# Nanobody edits against a Sphingomonas DUF4170 domain-containing protein

Target sequence: MSKMHLVFGGRVSDPQTLDFVDLKEVDLVGLFPDYESAEKAWRAAAQRTVDDAEMKYVVVPLHRLLEPELK

Starting nanobody, numbered sequentially along the chain: QVQLQESGGGLVQAGGSLRLSCAASGTDSILLIYGWYRQAPGKERELVAGILSPRIILYADSVKGRFTISRDNAKNTVYLQMNSLKPEDTAVYYCAVGDILSLLRGGSYLYWGQGTQVTVSS

The two are predicted to dock like this:
Amino acid sequence: MSKMHLVFGGRVSDPQTLDFVDLKEVDLVGLFPDYESAEKAWRAAAQRTVDDAEMKYVVVPLHRLLEPELK
Amino acid sequence: QVQLQESGGGLVQAGGSLRLSCAASGTDSILLIYGWYRQAPGKERELVAGILSPRIILYADSVKGRFTISRDNAKNTVYLQMNSLKPEDTAVYYCAVGDILSLLRGGSYLYWGQGTQVTVSS
Repeated sequence: MSKMHLVFGGRVSDPQTLDFVDLKEVDLVGLFPDYESAEKAWRAAAQRTVDDAEMKYVVVPLHRLLEPELK
Repeated sequence: QVQLQESGGGLVQAGGSLRLSCAASGTDSILLIYGWYRQAPGKERELVAGILSPRIILYADSVKGRFTISRDNAKNTVYLQMNSLKPEDTAVYYCAVGDILSLLRGGSYLYWGQGTQVTVSS
């Protein structure tokens, strides 16, 4: 079963946190079938914005939301 | 605080259609993924469809081509259009919403509705 990962990014108010300033303006990079492909996309996005310390990209383990372990 | 209310379930003959609705309240977050799950008697709850945006939509293989998930952001409502229904689609259908930022931050991130019964007779 695929371990789907989401990559998105946006402007944050503090580079030490993930407090996104405007969730309407986030960059939804894409949904990827495994961590390796997501990490590659994340690295490319981070490199494109390397000179902007307030732009942050993250990899979300979306499969945890889609197939939660329930008790 | 987050509340989900499903509606639209019922009894339908095989080959028929139903449209489920899920109205969400109690959140201002916009980075939300909505999902429809189902649980048949004696089976585990399974993902049926998920939607984050018009371009990020997921379906279980068993429902592809028959079910369509959609979202109305103005009404905070998600829909599941179910066509060409089969007896094996019989289950309690649950709406769920996941808050992606809460997941990243280690907080409570997943909220469930109470479920609506769908019964497909042959």

The structures and binding effects described here may be plausible, but all are computed and none is measured.

## L110->R

The binder's L110, in CDR3, rests against target P68. The edit L110->R brings a large predicted gain, and this mutant becomes the current lead. Arginine lies along target L65 and hydrogen-bonds to the backbone of L65 and E67. It probably suits this stretch because it can reach main-chain oxygens that leucine cannot bond with.

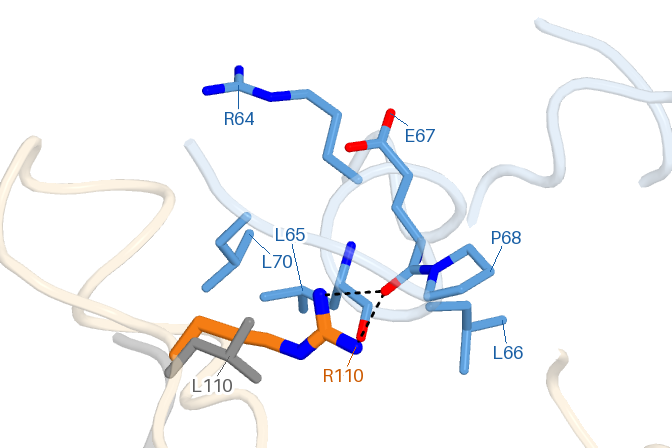
L110->R beside target L65, E67 and P68, with the old side chain gray, the new one orange and target residues blue. These views use one predicted model apiece and draw its polar contacts as dashes; a bond that most other predictions lack is treated as absent in the text.

## R110->Y

R110->Y replaces the arginine that bonds to the backbone of target L65 and E67. Predicted affinity is far lower. Tyrosine still touches L65 but makes neither bond, which suggests that hydrogen bonding matters more here than bulk.

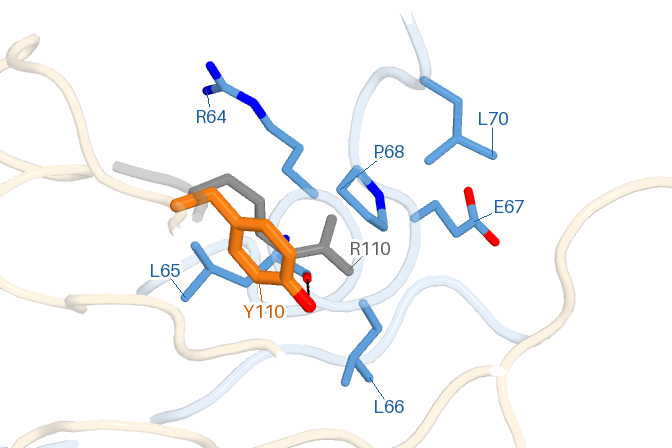
R110->Y near target L65, E67 and P68.

## R55->K

In CDR2, R55 hydrogen-bonds to the backbone of target L28. With R55->K, predicted affinity is essentially unchanged, and the current lead stays. Lysine finds no lasting contact, so that bond appears dispensable, at least while the charge is kept.

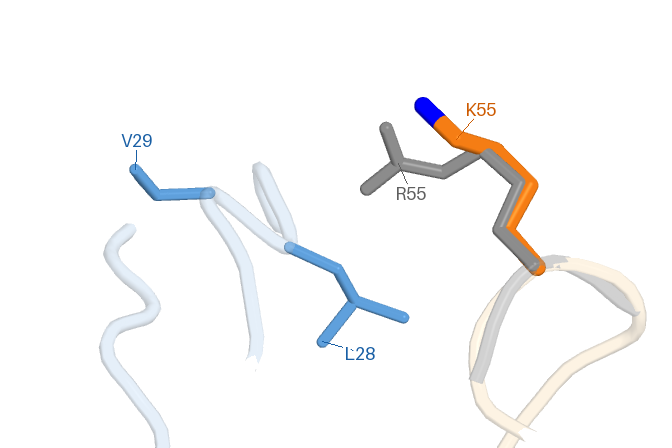
R55->K with target L28 and V29.

## L104->A

L104 in CDR3 sits against target F8 and V60. Shortening it with L104->A gives a predicted loss. Alanine only grazes target L18, and probably leaves this hydrophobic patch less well covered.

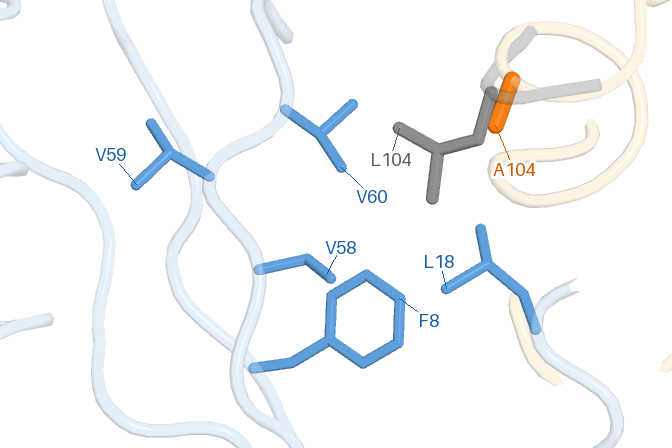
L104->A among target F8, L18 and V60.

## I33->D

CDR1's I33 contacts target L62, L65 and L66. The result of I33->D is a large predicted loss. The nanobody adopts a different pose, in which aspartate forms a salt bridge with target K56. Burying a charge among the helix's leucines would be costly, which may explain the move.

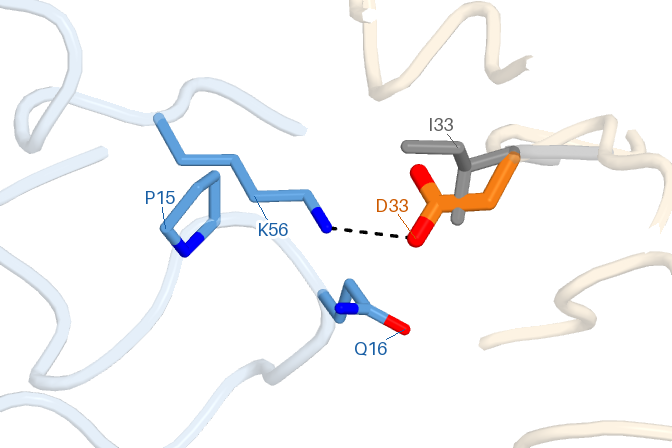
I33->D near target P15, Q16 and K56, with the earlier binder overlaid on the new pose.

## R55->Y + L103->T

This mutant changes R55, which bonds to the backbone of target L28, and CDR3's L103, which touches target P61 and L65. Predicted affinity falls sharply. Tyrosine has no stable partner, while threonine keeps L65 but loses P61. Since lysine also gave up the L28 bond without penalty, the smaller, more polar residue at 103 is the likelier cause, though neither edit is tested alone.

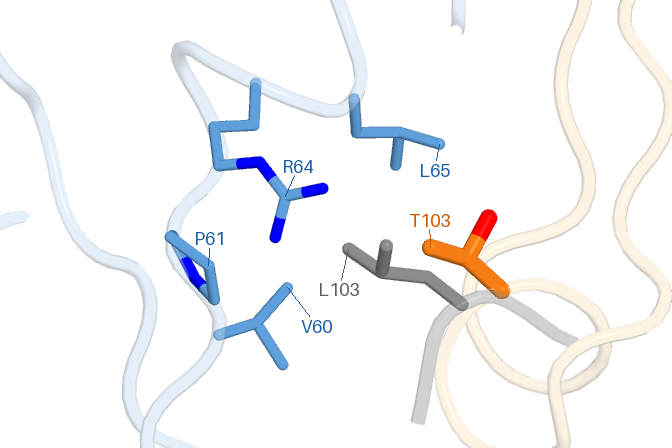
L103->T beside target P61 and L65.

## I33->L

I33->L puts an isomer in place of the isoleucine facing target L62, L65 and L66. Predicted affinity holds about level, and the edit is not carried forward. Leucine reaches the same residues. Taken with the aspartate result, this suggests that the site needs hydrophobicity more than a particular branching.

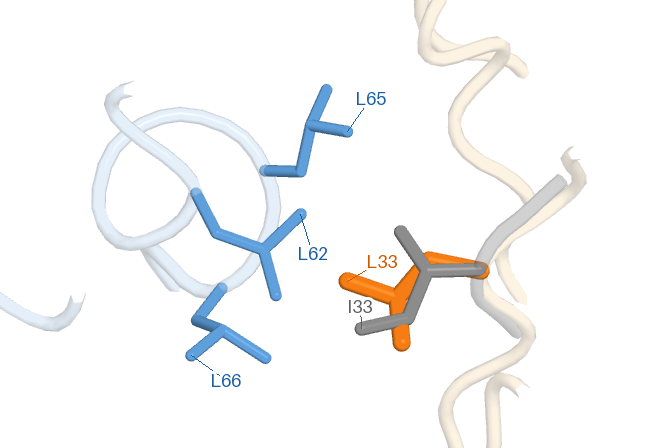
I33->L against target L62, L65 and L66.

## S29->D + Y34->M + L52->I

S29 and Y34 in CDR1 have no persistent target contact, while L52 in CDR2 touches target L6. Together, the edits yield a predicted gain, and all three enter the current lead. Isoleucine keeps L6 and adds target L28 and L62, D29 brushes target L23, and M34 makes no steady contact. A better hydrophobic fit at 52 is a plausible reason, but the gain cannot be assigned to one edit.

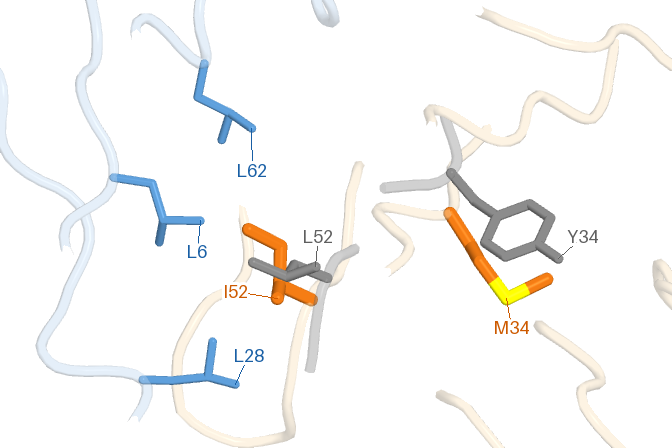
L52->I and Y34->M, shown with target L6, L28 and L62.

## L104->A with D29, M34 and I52 present

In the current lead, L104 touches target L18, V58 and V60. Here L104->A produces a large predicted loss. Alanine contacts only target F8, and the binder's S108 loses touch with target R64. The small side chain again seems to underfill the patch, and may also unsettle the rest of CDR3.

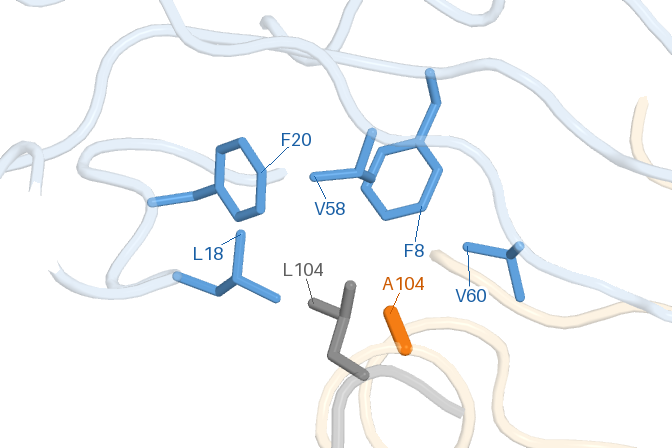
L104->A with target F8, L18, V58 and V60.

## D99->S

D99 in CDR3 makes only glancing contact with target L65. D99->S leaves predicted affinity much the same and is not kept. Serine is equally peripheral, so the negative charge seems to contribute little.

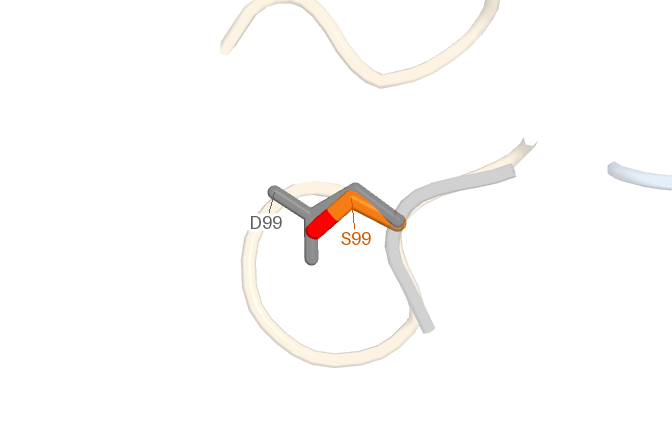
D99->S, with no target residue near enough to be drawn.

## I33->M + I52->L + R110->L

Here the binder's I33 touches target L65, I52 spans target L6, L28 and L62, and R110 bonds to the backbone of target L65, E67 and E69. The combination has lower predicted affinity. Methionine retains L65, but L52 reaches only L6, and L110 trades the backbone bonds for contact with target P68. Losing those bonds fits the earlier results at 110, although the other edits may contribute.

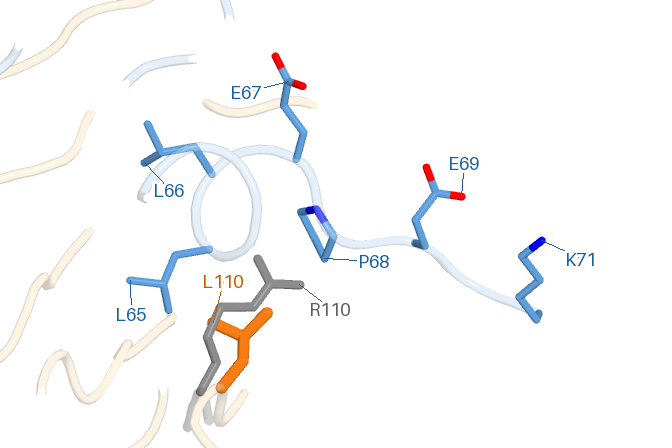
R110->L along target L65, E67, P68 and E69.

## D29->N + L31->K

In CDR1, D29 skims target L23 and the binder's L31 leans on target F8. This pair of edits gives a large predicted loss. No reliable pose emerges, so there are no new contacts to interpret. Lysine is probably a poor replacement on a hydrophobic surface, but removing the charge at 29 could also matter.

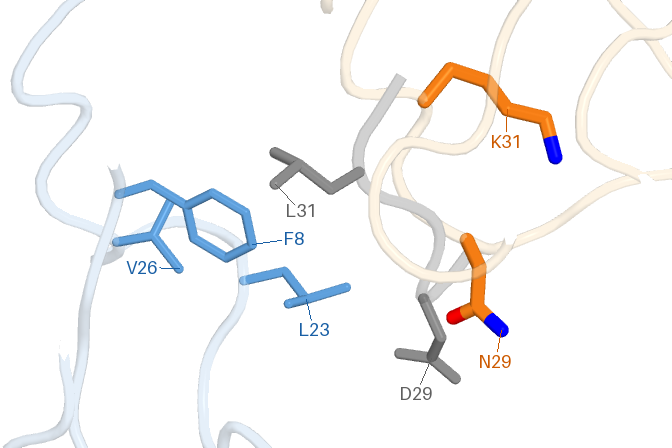
D29->N + L31->K overlaid on the earlier pose, near target F8, L23 and V26.

## I52->L + G106->Y

I52 contacts target L6, L28 and L62, and G106 in CDR3 makes a backbone hydrogen bond to target R64. Predicted affinity is much lower for this mutant. Leucine again keeps only L6, and tyrosine has no steady contact. Poorer packing at 52 or a disturbed loop at 106 could each be responsible.

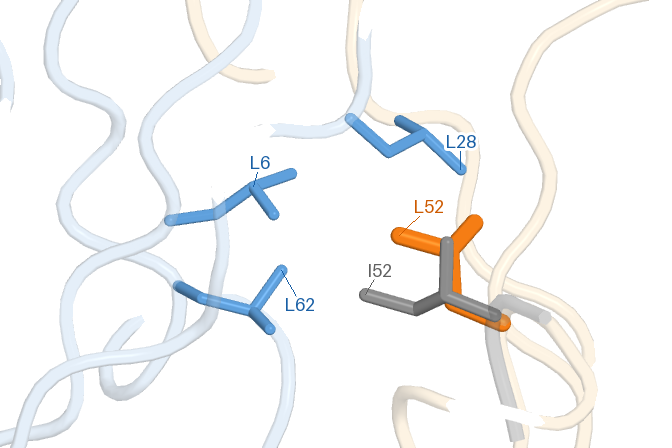
I52->L facing target L6, L28 and L62.

## I100->V

I100 in CDR3 nestles among target L6, F8 and L62. Removing one carbon with I100->V causes a large predicted loss. Valine retains L6 and F8 but touches target V60 in place of L62. The longer side chain appears necessary to bridge the target's strand and helix.

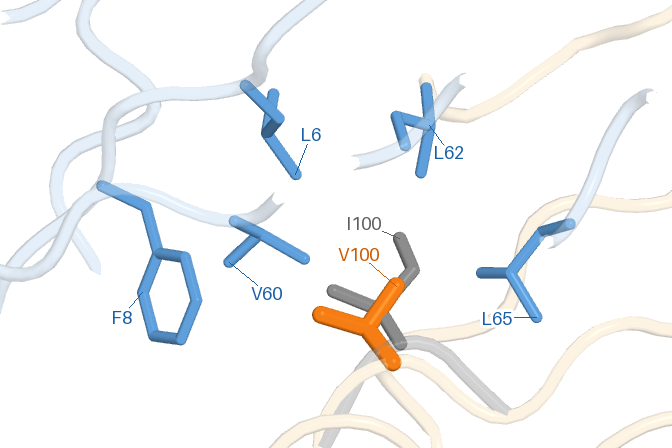
I100->V among target L6, F8, V60 and L62.

## D29->M

D29 has only a marginal contact with target L23. For D29->M, predicted affinity drops steeply. Methionine makes no lasting contact, and so small a local change does not explain the result. Aspartate may matter through its charge or the shape of CDR1.

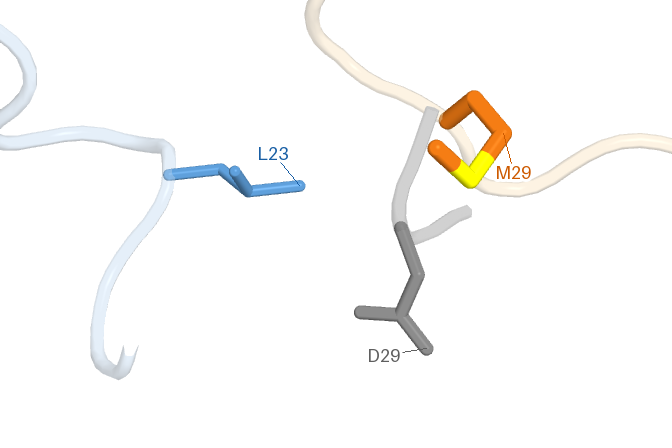
D29->M near target L23.

## L58->I + D99->G

L58 in CDR2 lies against target L31 and L66, while D99 just reaches target L65. The outcome is a predicted loss. Isoleucine keeps both partners and adds target M4, and glycine still grazes L65, so these contacts offer no explanation. Glycine might loosen CDR3, but the edits are not separated.

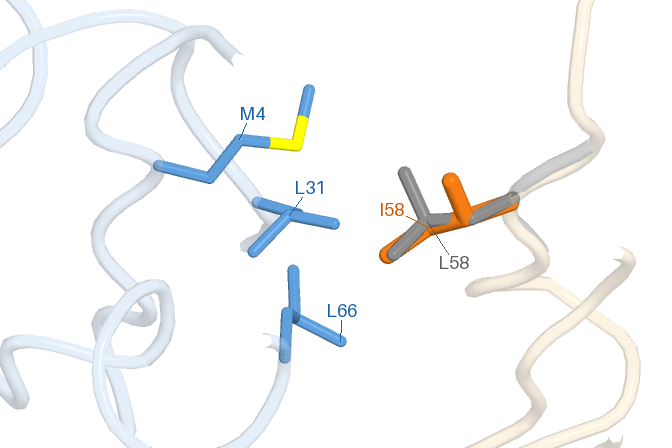
L58->I with target M4, L31 and L66.

## G106->K

G106->K replaces the glycine whose backbone bonds to target R64. Predicted affinity is lower. The bond disappears and lysine gains no stable contact, as with tyrosine earlier. Glycine probably permits a loop shape that larger residues disfavor, and lysine may also be repelled by R64.

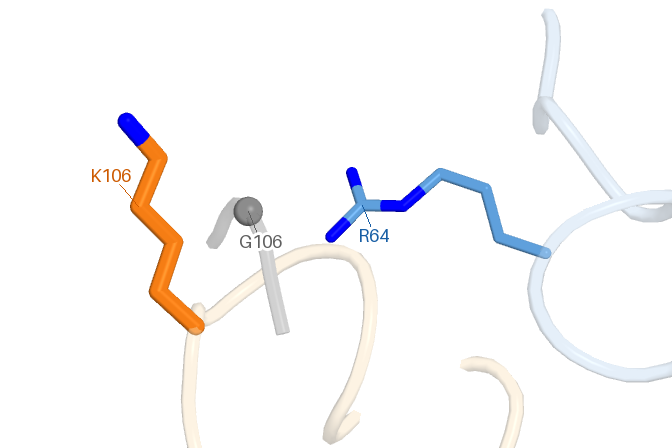
G106->K beside target R64.

## L104->A + S108->I

In CDR3, L104 covers target L18, V58 and V60, and S108 touches target R64. This mutant shows a predicted gain and becomes the current lead. Alanine contacts target F8, while isoleucine lies against R64, probably covering the nonpolar part of its side chain better than serine does.

L104->A alone was a large predicted loss on the same lead, so S108->I makes the difference. Whether isoleucine would do as well with L104 retained is untested.

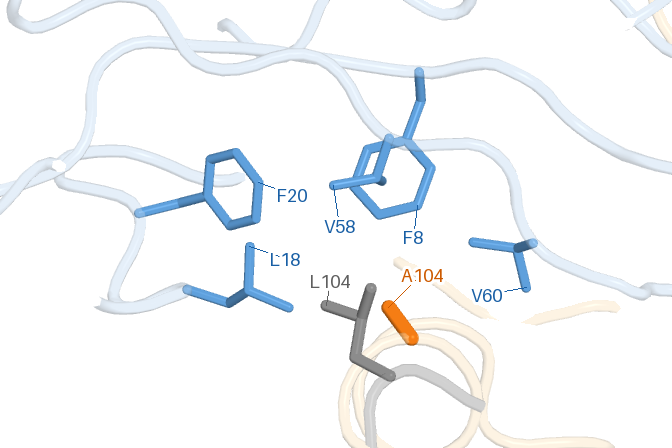
L104->A from this mutant, with target F8, L18, V58 and V60.

## S53->L

S53 in CDR2 lightly touches target L28. With S53->L comes a large predicted loss. The mutant has no dependable pose, so the cause is uncertain. Leucine may be too bulky for this part of the loop.

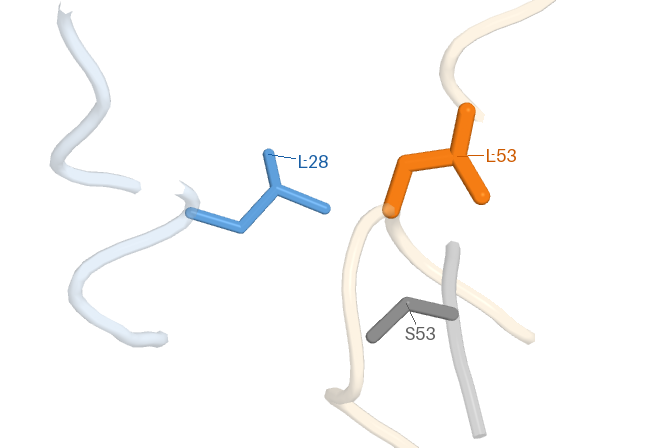
S53->L overlaid on the earlier pose, beside target L28.

## The final design

The best design overall carries S29->D + Y34->M + L52->I + L104->A + S108->I + L110->R. Its predicted affinity is far higher than that of the starting nanobody, and its interface is modelled with confidence.

Final sequence: QVQLQESGGGLVQAGGSLRLSCAASGTDDILLIMGWYRQAPGKERELVAGIISPRIILYADSVKGRFTISRDNAKNTVYLQMNSLKPEDTAVYYCAVGDILSLARGGIYRYWGQGTQVTVSS

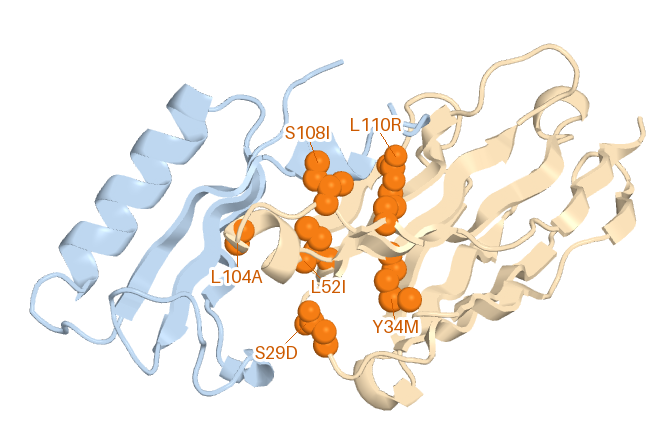
The final complex, with the target pale blue, the binder pale orange and side chains that differ from the start as orange spheres.

## What the predictions favor

The predictions favor aliphatic side chains over the target's hydrophobic strands and helix. The binder's I100 and I52 both link target L6 to L62, and even valine is disfavored at 100. Binder position 33 accepts isoleucine or leucine against target L62 and L65, while the binder's L103 covers target V60 through L62, plus L65. The binder's I30, L31 and L101 extend this surface across target F8, F20, L23 and K24, and its I56 and L58 meet target L31.

Around that core, the clearest preference is for arginine at binder position 110, bonding to the backbone of target L65 and E67. Near target R64, the predictions favor the binder's G106 and I108. Alanine at 104 is favored only in the company of I108. The binder's Y37 bonds to the backbone of target L66 and its R105 forms a salt bridge with target D19, though neither is varied.

The predictions argue against charges on the hydrophobic face, shortening I100, replacing R110 with leucine or tyrosine, and adding bulk at 53 or 106. They also favor keeping the binder's D29 despite its slight contact. K55 and S99 are tolerated in the binder, but bring no predicted gain.